# Three helices on a transglutaminase-like cysteine peptidase: notes on an interface

## The target and the starting design

The target is a transglutaminase-like cysteine peptidase from Pseudomonadota, and the chain shown may be only one domain of it. The binder is a 63-residue miniprotein of three helices.

Target sequence: MRSLTQLLVLLALVAPWQGGLLQAQARGDERGFTSAVSQRLIDEYSRRFGAPARGRLEAWKRYAAQRKGSPGAEAELLVEVNRTLNRIQFVDDQTHWGEADYWATPAESVASNGGDCEDFTIAKYFLLKELGVPISRLRMTYVKAIRLNQAHMVLAYYPKPDAEPLVLDNLEESVRPASQRRDLVPVYSFNDEEVWIEARGRSGSPKQIRNWNLLLERLDKEMRT

Starting binder sequence: MKSKSEKFEKLFQKGFAKGKPNDFDDEEFKEFIEWLKEVKDDSKSGSSKEILGDIIEFLEKFL

Everything said here about structure and binding is a plausible but untested prediction from a structural model.

The site on the target mixes greasy and charged surface. Its strands offer Tyr142, Val185, Pro186, Val187, Tyr188, Ile197 and Ala199, while Lys144, Arg200 and Arg210 supply positive charge. In the starting design, helix 1 lies against Val185 and Pro186, helix 2 covers Val187, Ala199 and Lys144, and helix 3 meets Tyr142, Tyr188 and Ile197. Each trial below changes the best design so far, called the reference.

## The end of helix 3 and the middle of helix 1

Trial 1 is F62L, next to the binder's last residue. It may render the binder about as potent at binding the target as the reference, which stays the starting design. The binder's Phe62 packs on target residues Ile197, Ser203 and Gly204; Leu62 keeps only Ile197. The smaller side chain covers less surface, so the two lost contacts probably contribute little.

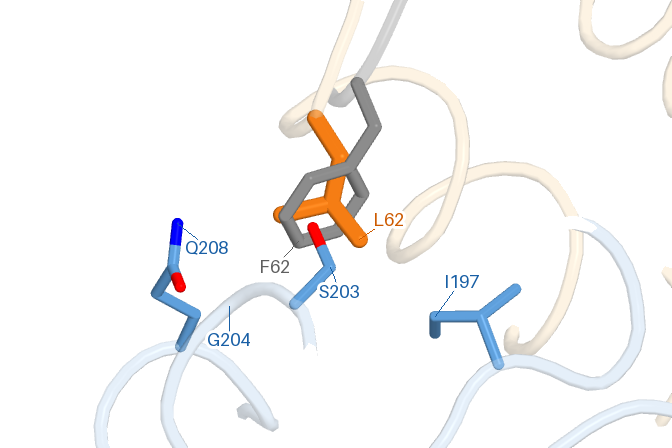
F62L beside target residues Ile197, Ser203, Gly204 and Gln208, with the old side chain gray, the new one orange and the target blue. In every panel, a dashed line is a polar contact in that particular model; the text counts only contacts that most of the models share.

Trial 2 is F16W/S48M, on helix 1 and helix 3. Predicted binding affinity following the pair is roughly unchanged, and the reference stays. Trp16 keeps Phe16's packing on the target's Pro165, Val167, Ala178 and Pro186, and adds Leu184 and a hydrogen bond to Tyr158. Met48 packs on Gln150 and Ala151, but the side-chain hydrogen bond from Ser48 to the backbone of Ala151 is gone. Gains and losses may offset each other.

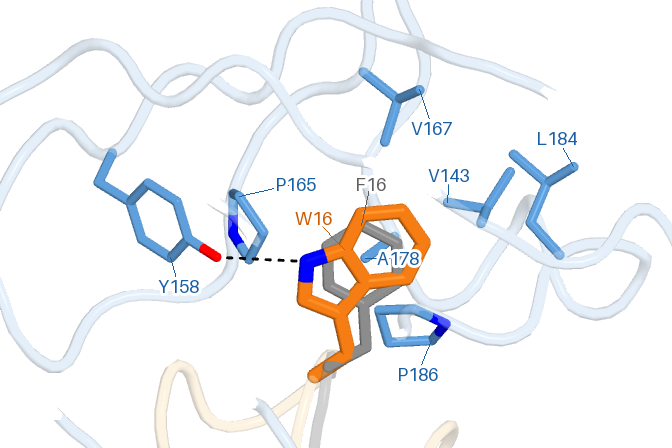
F16W among target residues Val143, Tyr158, Pro165, Val167, Ala178, Leu184 and Pro186.

## The loop after helix 1 and the Lys144 corner

Trial 3 is N22I, in the loop between helices 1 and 2. The affinity conferred by N22I is expected to equal that of the reference, more or less, and the reference stays. Asn22 meets the target's Glu198 through a backbone-to-backbone hydrogen bond. Ile22 keeps it and adds another to Arg200. Since the backbone does the work, the side chain probably matters little.

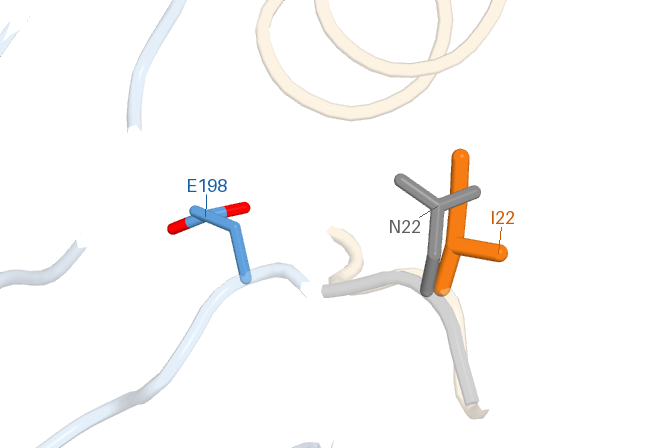
N22I beside target residue Glu198.

Trial 4 is E9K/D42L, on helix 1 and at the end of helix 2. The pair may render the binder less potent at binding the target than the reference, so it is not carried forward. Glu9 forms a salt bridge with the target's Lys144 and packs on Ile146 and Val185. Lys9 keeps the packing but loses the salt bridge, and two positive charges repel, which is a likely reason. Residue 42 only grazes Asn149 before and after, though its share is not tested separately.

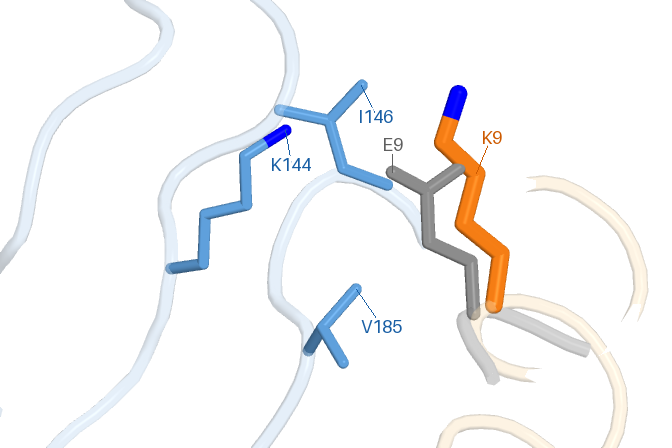
E9K beside target residues Lys144, Ile146 and Val185.

## The loop and aromatic residues around Ala199

Trial 5 is P21R/F29R, in the loop and on helix 2. Predicted binding affinity following the pair is far lower, and the reference stays. Pro21 packs on the target's Glu198 and Gly201, and Phe29 on Ala199 and Arg200. With both arginines in place, the model no longer finds a reliable placement for the binder. Arg29 would bring positive charge close to Arg200, a plausible contributor, but the two mutations are not separated.

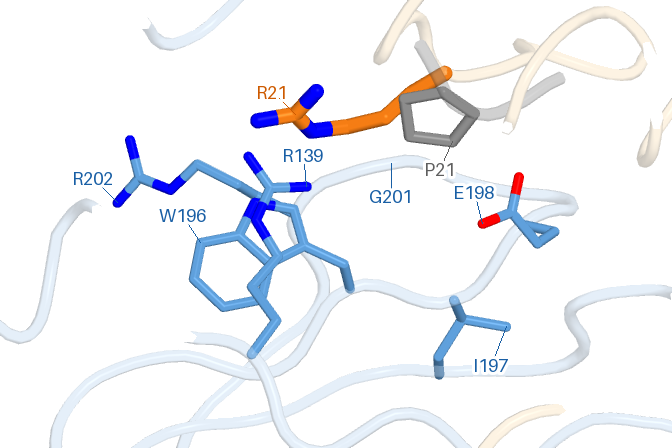
P21R among target residues Arg139, Trp196, Ile197, Glu198, Gly201 and Arg202.

Trial 6 is F12N/F24E, on helix 1 and in the loop. The affinity conferred by the pair is predicted to trail that of the reference by a wide margin, and the reference stays. Phe12 packs on the target's Val185, Pro186, Glu198 and Ala199. Phe24 packs on Ala199, and its backbone hydrogen-bonds to Ala199 and Arg200. The variant has no dependable predicted pose. Two greasy side chains give way to polar ones at once, which probably costs much of the packing, though the blame cannot be divided.

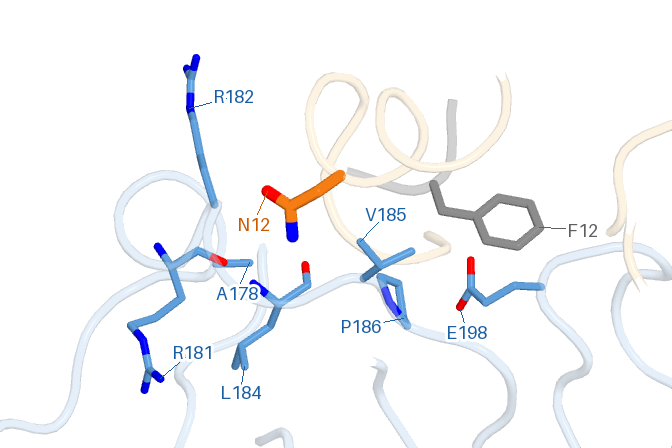
F12N, laid onto the earlier design's pose, among target residues Ala178, Arg181, Arg182, Leu184, Val185, Pro186 and Glu198.

Trial 7 is D25Q/F29D, where the loop runs into helix 2. The pair may render the binder far less potent at binding the target than the reference, which stays. Asp25 makes only slight contact with the target's Arg200, whereas Phe29 packs on Ala199 and Arg200. Again the model gives no pose to trust. Asp29 has the opposite charge to the Arg29 of trial 5, so losing the large nonpolar side chain is a likelier common cause than the sign of the charge. Each time, however, a second mutation is present.

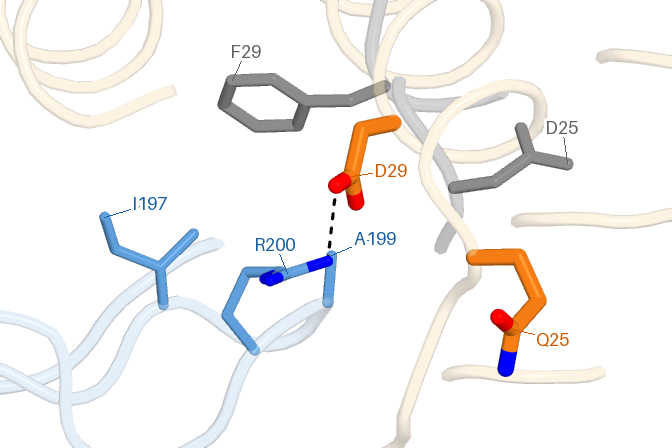
D25Q/F29D beside target residues Ile197, Ala199 and Arg200.

## Asp116 and Gln208, at helix 3

Trial 8 is K18T/S47Q, at the end of helix 1 and the start of helix 3. Predicted binding affinity following the pair is higher, and this design becomes the new reference. Thr18 skims the target's Asp162 and Ala163 just as Lys18 does. Ser47 has no lasting contact, while Gln47 hydrogen-bonds to Asp116 and packs on it. That new polar contact is a reasonable explanation, but neither mutation is tested alone.

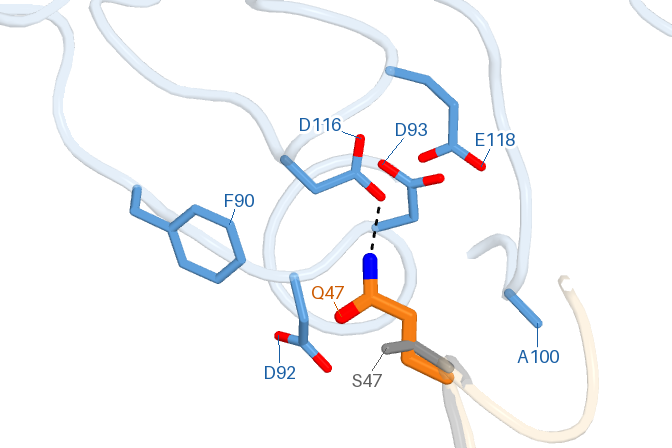
S47Q among target residues Phe90, Asp92, Asp93, Ala100, Asp116 and Glu118.

Trial 9 is I55V/K61D, both on helix 3. The affinity conferred by the pair is expected to trail that of the reference, which stays. Val55 keeps Ile55's packing on the target's Tyr142 and Tyr188. Lys61's side chain hydrogen-bonds to the backbone of Gln208, and Asp61 has no steady contact. The lost hydrogen bond is the more visible change, though the slimmer valine may also play a part.

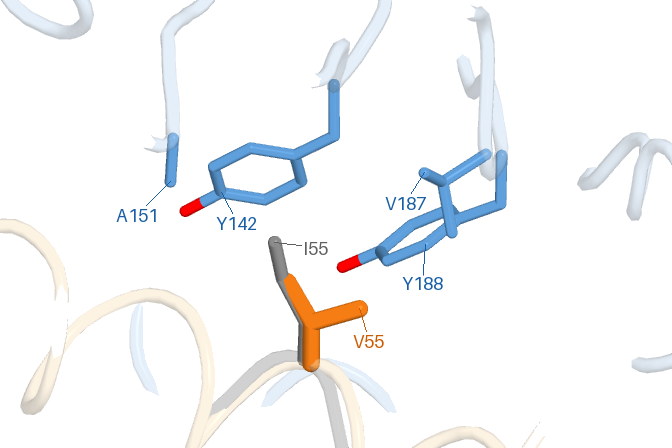
I55V among target residues Tyr142, Ala151, Val187 and Tyr188.

## Helix 1 against Val185

Trial 10 is Q13L, on helix 1. It may render the binder about as potent at binding the target as the reference, which stays. Gln13 packs on the target's Arg182 and its side chain hydrogen-bonds to that residue's backbone. Leu13 gives up the hydrogen bond, still packs on Arg182 and gains Val185. A nonpolar contact seems to replace a polar one at no clear cost.

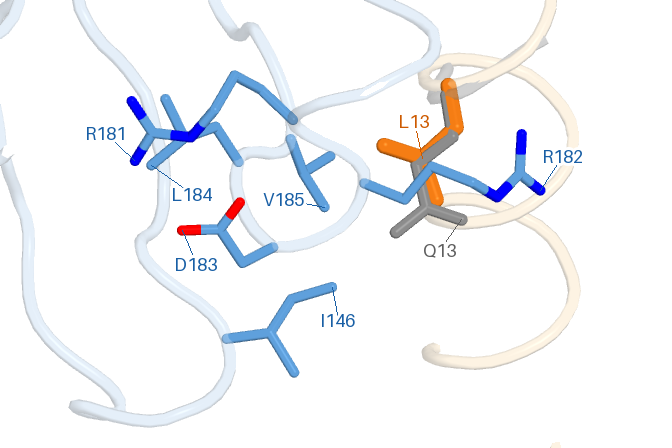
Q13L among target residues Ile146, Arg181, Arg182, Asp183, Leu184 and Val185.

Trial 11 is F12M, one position earlier. Predicted binding affinity following F12M is higher, and the variant becomes the new reference. Met12 packs on the same four target residues as Phe12: Val185, Pro186, Glu198 and Ala199. Elsewhere, Phe29 gains Ile197 and Asn22 gains Ala199, while Gln47 no longer packs on Asp116. The contacts do not clearly explain the improvement. They do show that this spot accepts a nonpolar side chain that is not aromatic.

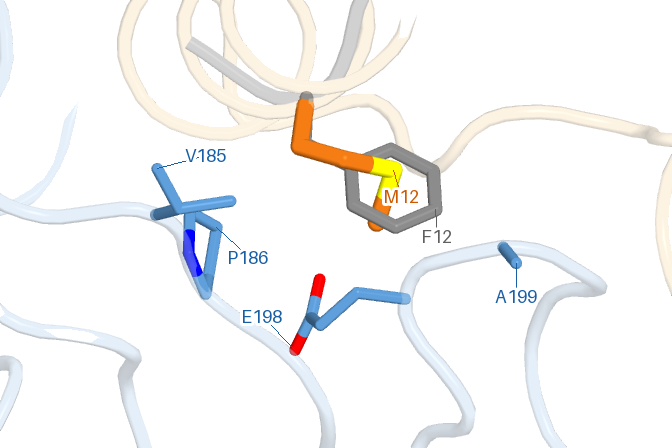
F12M beside target residues Val185, Pro186, Glu198 and Ala199.

Trial 12 is G15V, also on helix 1. The affinity conferred by G15V is predicted to equal that of the reference, near enough, and the reference stays. Gly15 has no steady contact, whereas Val15 packs on the target's Glu198. A nonpolar side chain gains little from a charged neighbor, which may be why the extra contact does not show up as extra affinity.

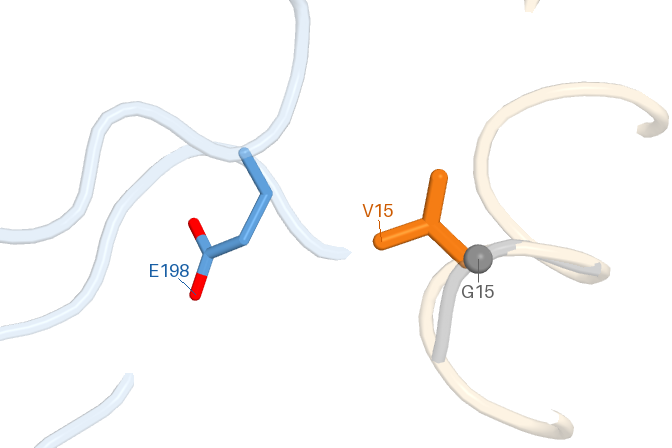
G15V beside target residue Glu198.

Trial 13 is Q13L/L52W, on helices 1 and 3. The pair may render the binder more potent at binding the target than the reference, and it becomes the new reference. Leu13 again exchanges its hydrogen bond at Arg182 for packing on Val185. Leu52 packs only on the target's Ala151, while Trp52 also reaches Lys144 and Val187. Q13L alone changes little in trial 10, so the larger aromatic side chain probably accounts for much of the gain. That earlier test uses a different reference, though, and L52W is never tried alone.

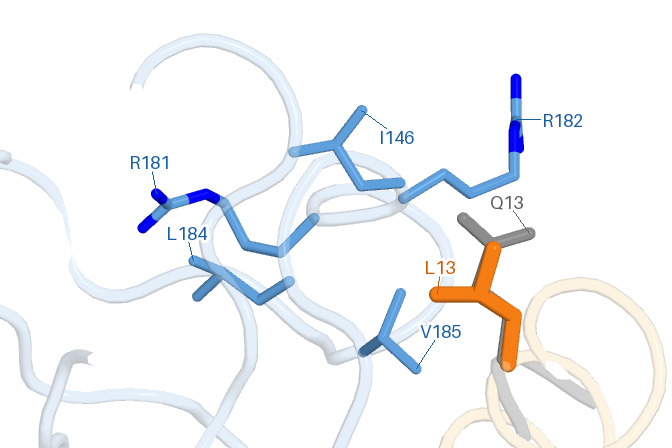
Q13L among target residues Ile146, Arg181, Arg182, Leu184 and Val185.

## The loops and helix 2

Trial 14 is N22G, back in the first loop. Predicted binding affinity following N22G is about unchanged, and the reference stays. Gly22 keeps the backbone hydrogen bond to the target's Glu198 but loses the packing on Ala199. As with Ile22 in trial 3, the side chain appears dispensable.

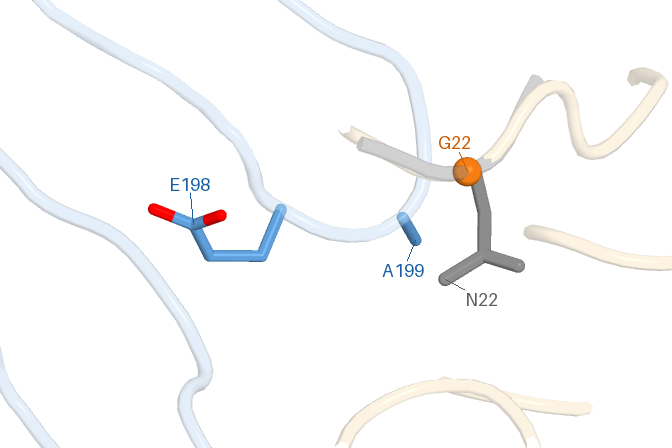
N22G beside target residues Glu198 and Ala199.

Trial 15 is F32H, on helix 2. The affinity conferred by F32H is expected to match that of the reference closely, and the reference stays. Phe32 packs on the target's Val187 and Ala199; His32 keeps only Ala199. Histidine is more polar, yet the loss is not felt, perhaps because Trp52 also covers Val187.

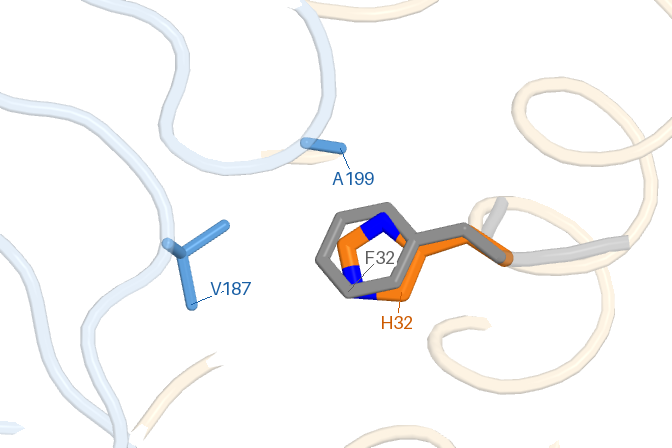
F32H beside target residues Val187 and Ala199.

Trial 16 is S43T, in the second loop. It may render the binder about as potent at binding the target as the reference, which stays. Ser43 only brushes the target's Asn149, while Thr43's side chain hydrogen-bonds to its backbone. The contacts do not explain why this adds nothing noticeable.

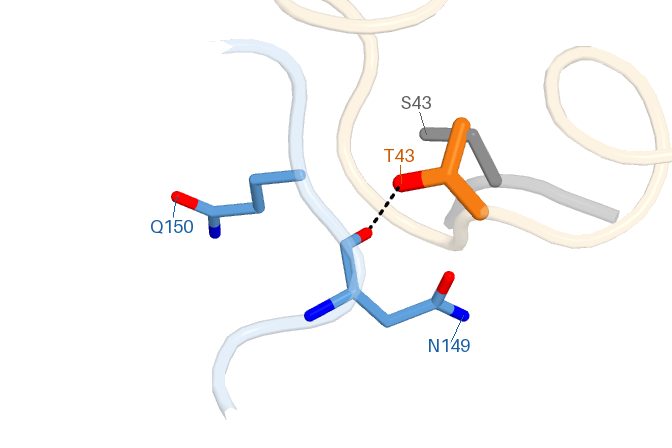
S43T beside target residues Asn149 and Gln150.

Trial 17 is D26N, at the start of helix 2. Predicted binding affinity following D26N is much the same, and the reference stays. Asp26 forms a salt bridge with the target's Arg200; Asn26 is uncharged but still hydrogen-bonds to it. Keeping a polar partner there may be enough.

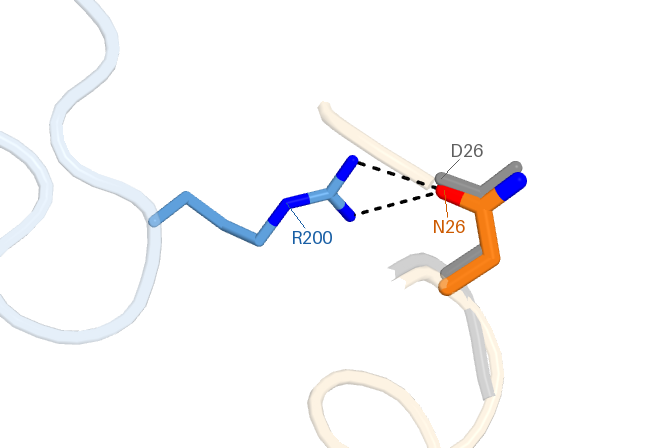
D26N beside target residue Arg200.

## The final design

The best design is the one from trial 13, carrying F12M, Q13L, K18T, S47Q and L52W. It is predicted to bind far more strongly than the starting design.

Final binder sequence: MKSKSEKFEKLMLKGFATGKPNDFDDEEFKEFIEWLKEVKDDSKSGQSKEIWGDIIEFLEKFL

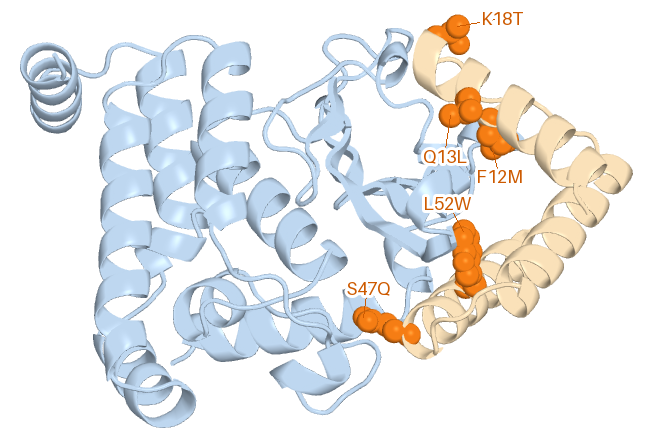
The whole final complex, with the target pale blue, the binder pale orange and the side chains that differ from the start shown as orange spheres.

## What this target wants from a binder

The predictions favor a nonpolar core facing the strands. Position 12 wants a greasy side chain against Val185 and Pro186, with methionine preferred to phenylalanine. Position 29 appears to need its phenylalanine against Ala199, since both variants with a charge there fail badly, albeit alongside other changes. Position 52 likely benefits from tryptophan's reach across Lys144, Ala151 and Val187, and leucine at position 13 is at least harmless.

Around that core, polar side chains should suit their neighbors. The predictions favor glutamate at position 9 facing Lys144, probably lysine at 61 for the backbone of Gln208, and perhaps glutamine at 47 for Asp116. Position 26 accepts aspartate or asparagine opposite Arg200.

Positions 15, 22, 32, 43 and 62 tolerate the changes tried, so they offer room for other design needs. What to avoid is charged or polar replacement of the buried aromatics, and positive charge beside Lys144. A new contact alone is no promise of a gain, as Val15 and Thr43 both show.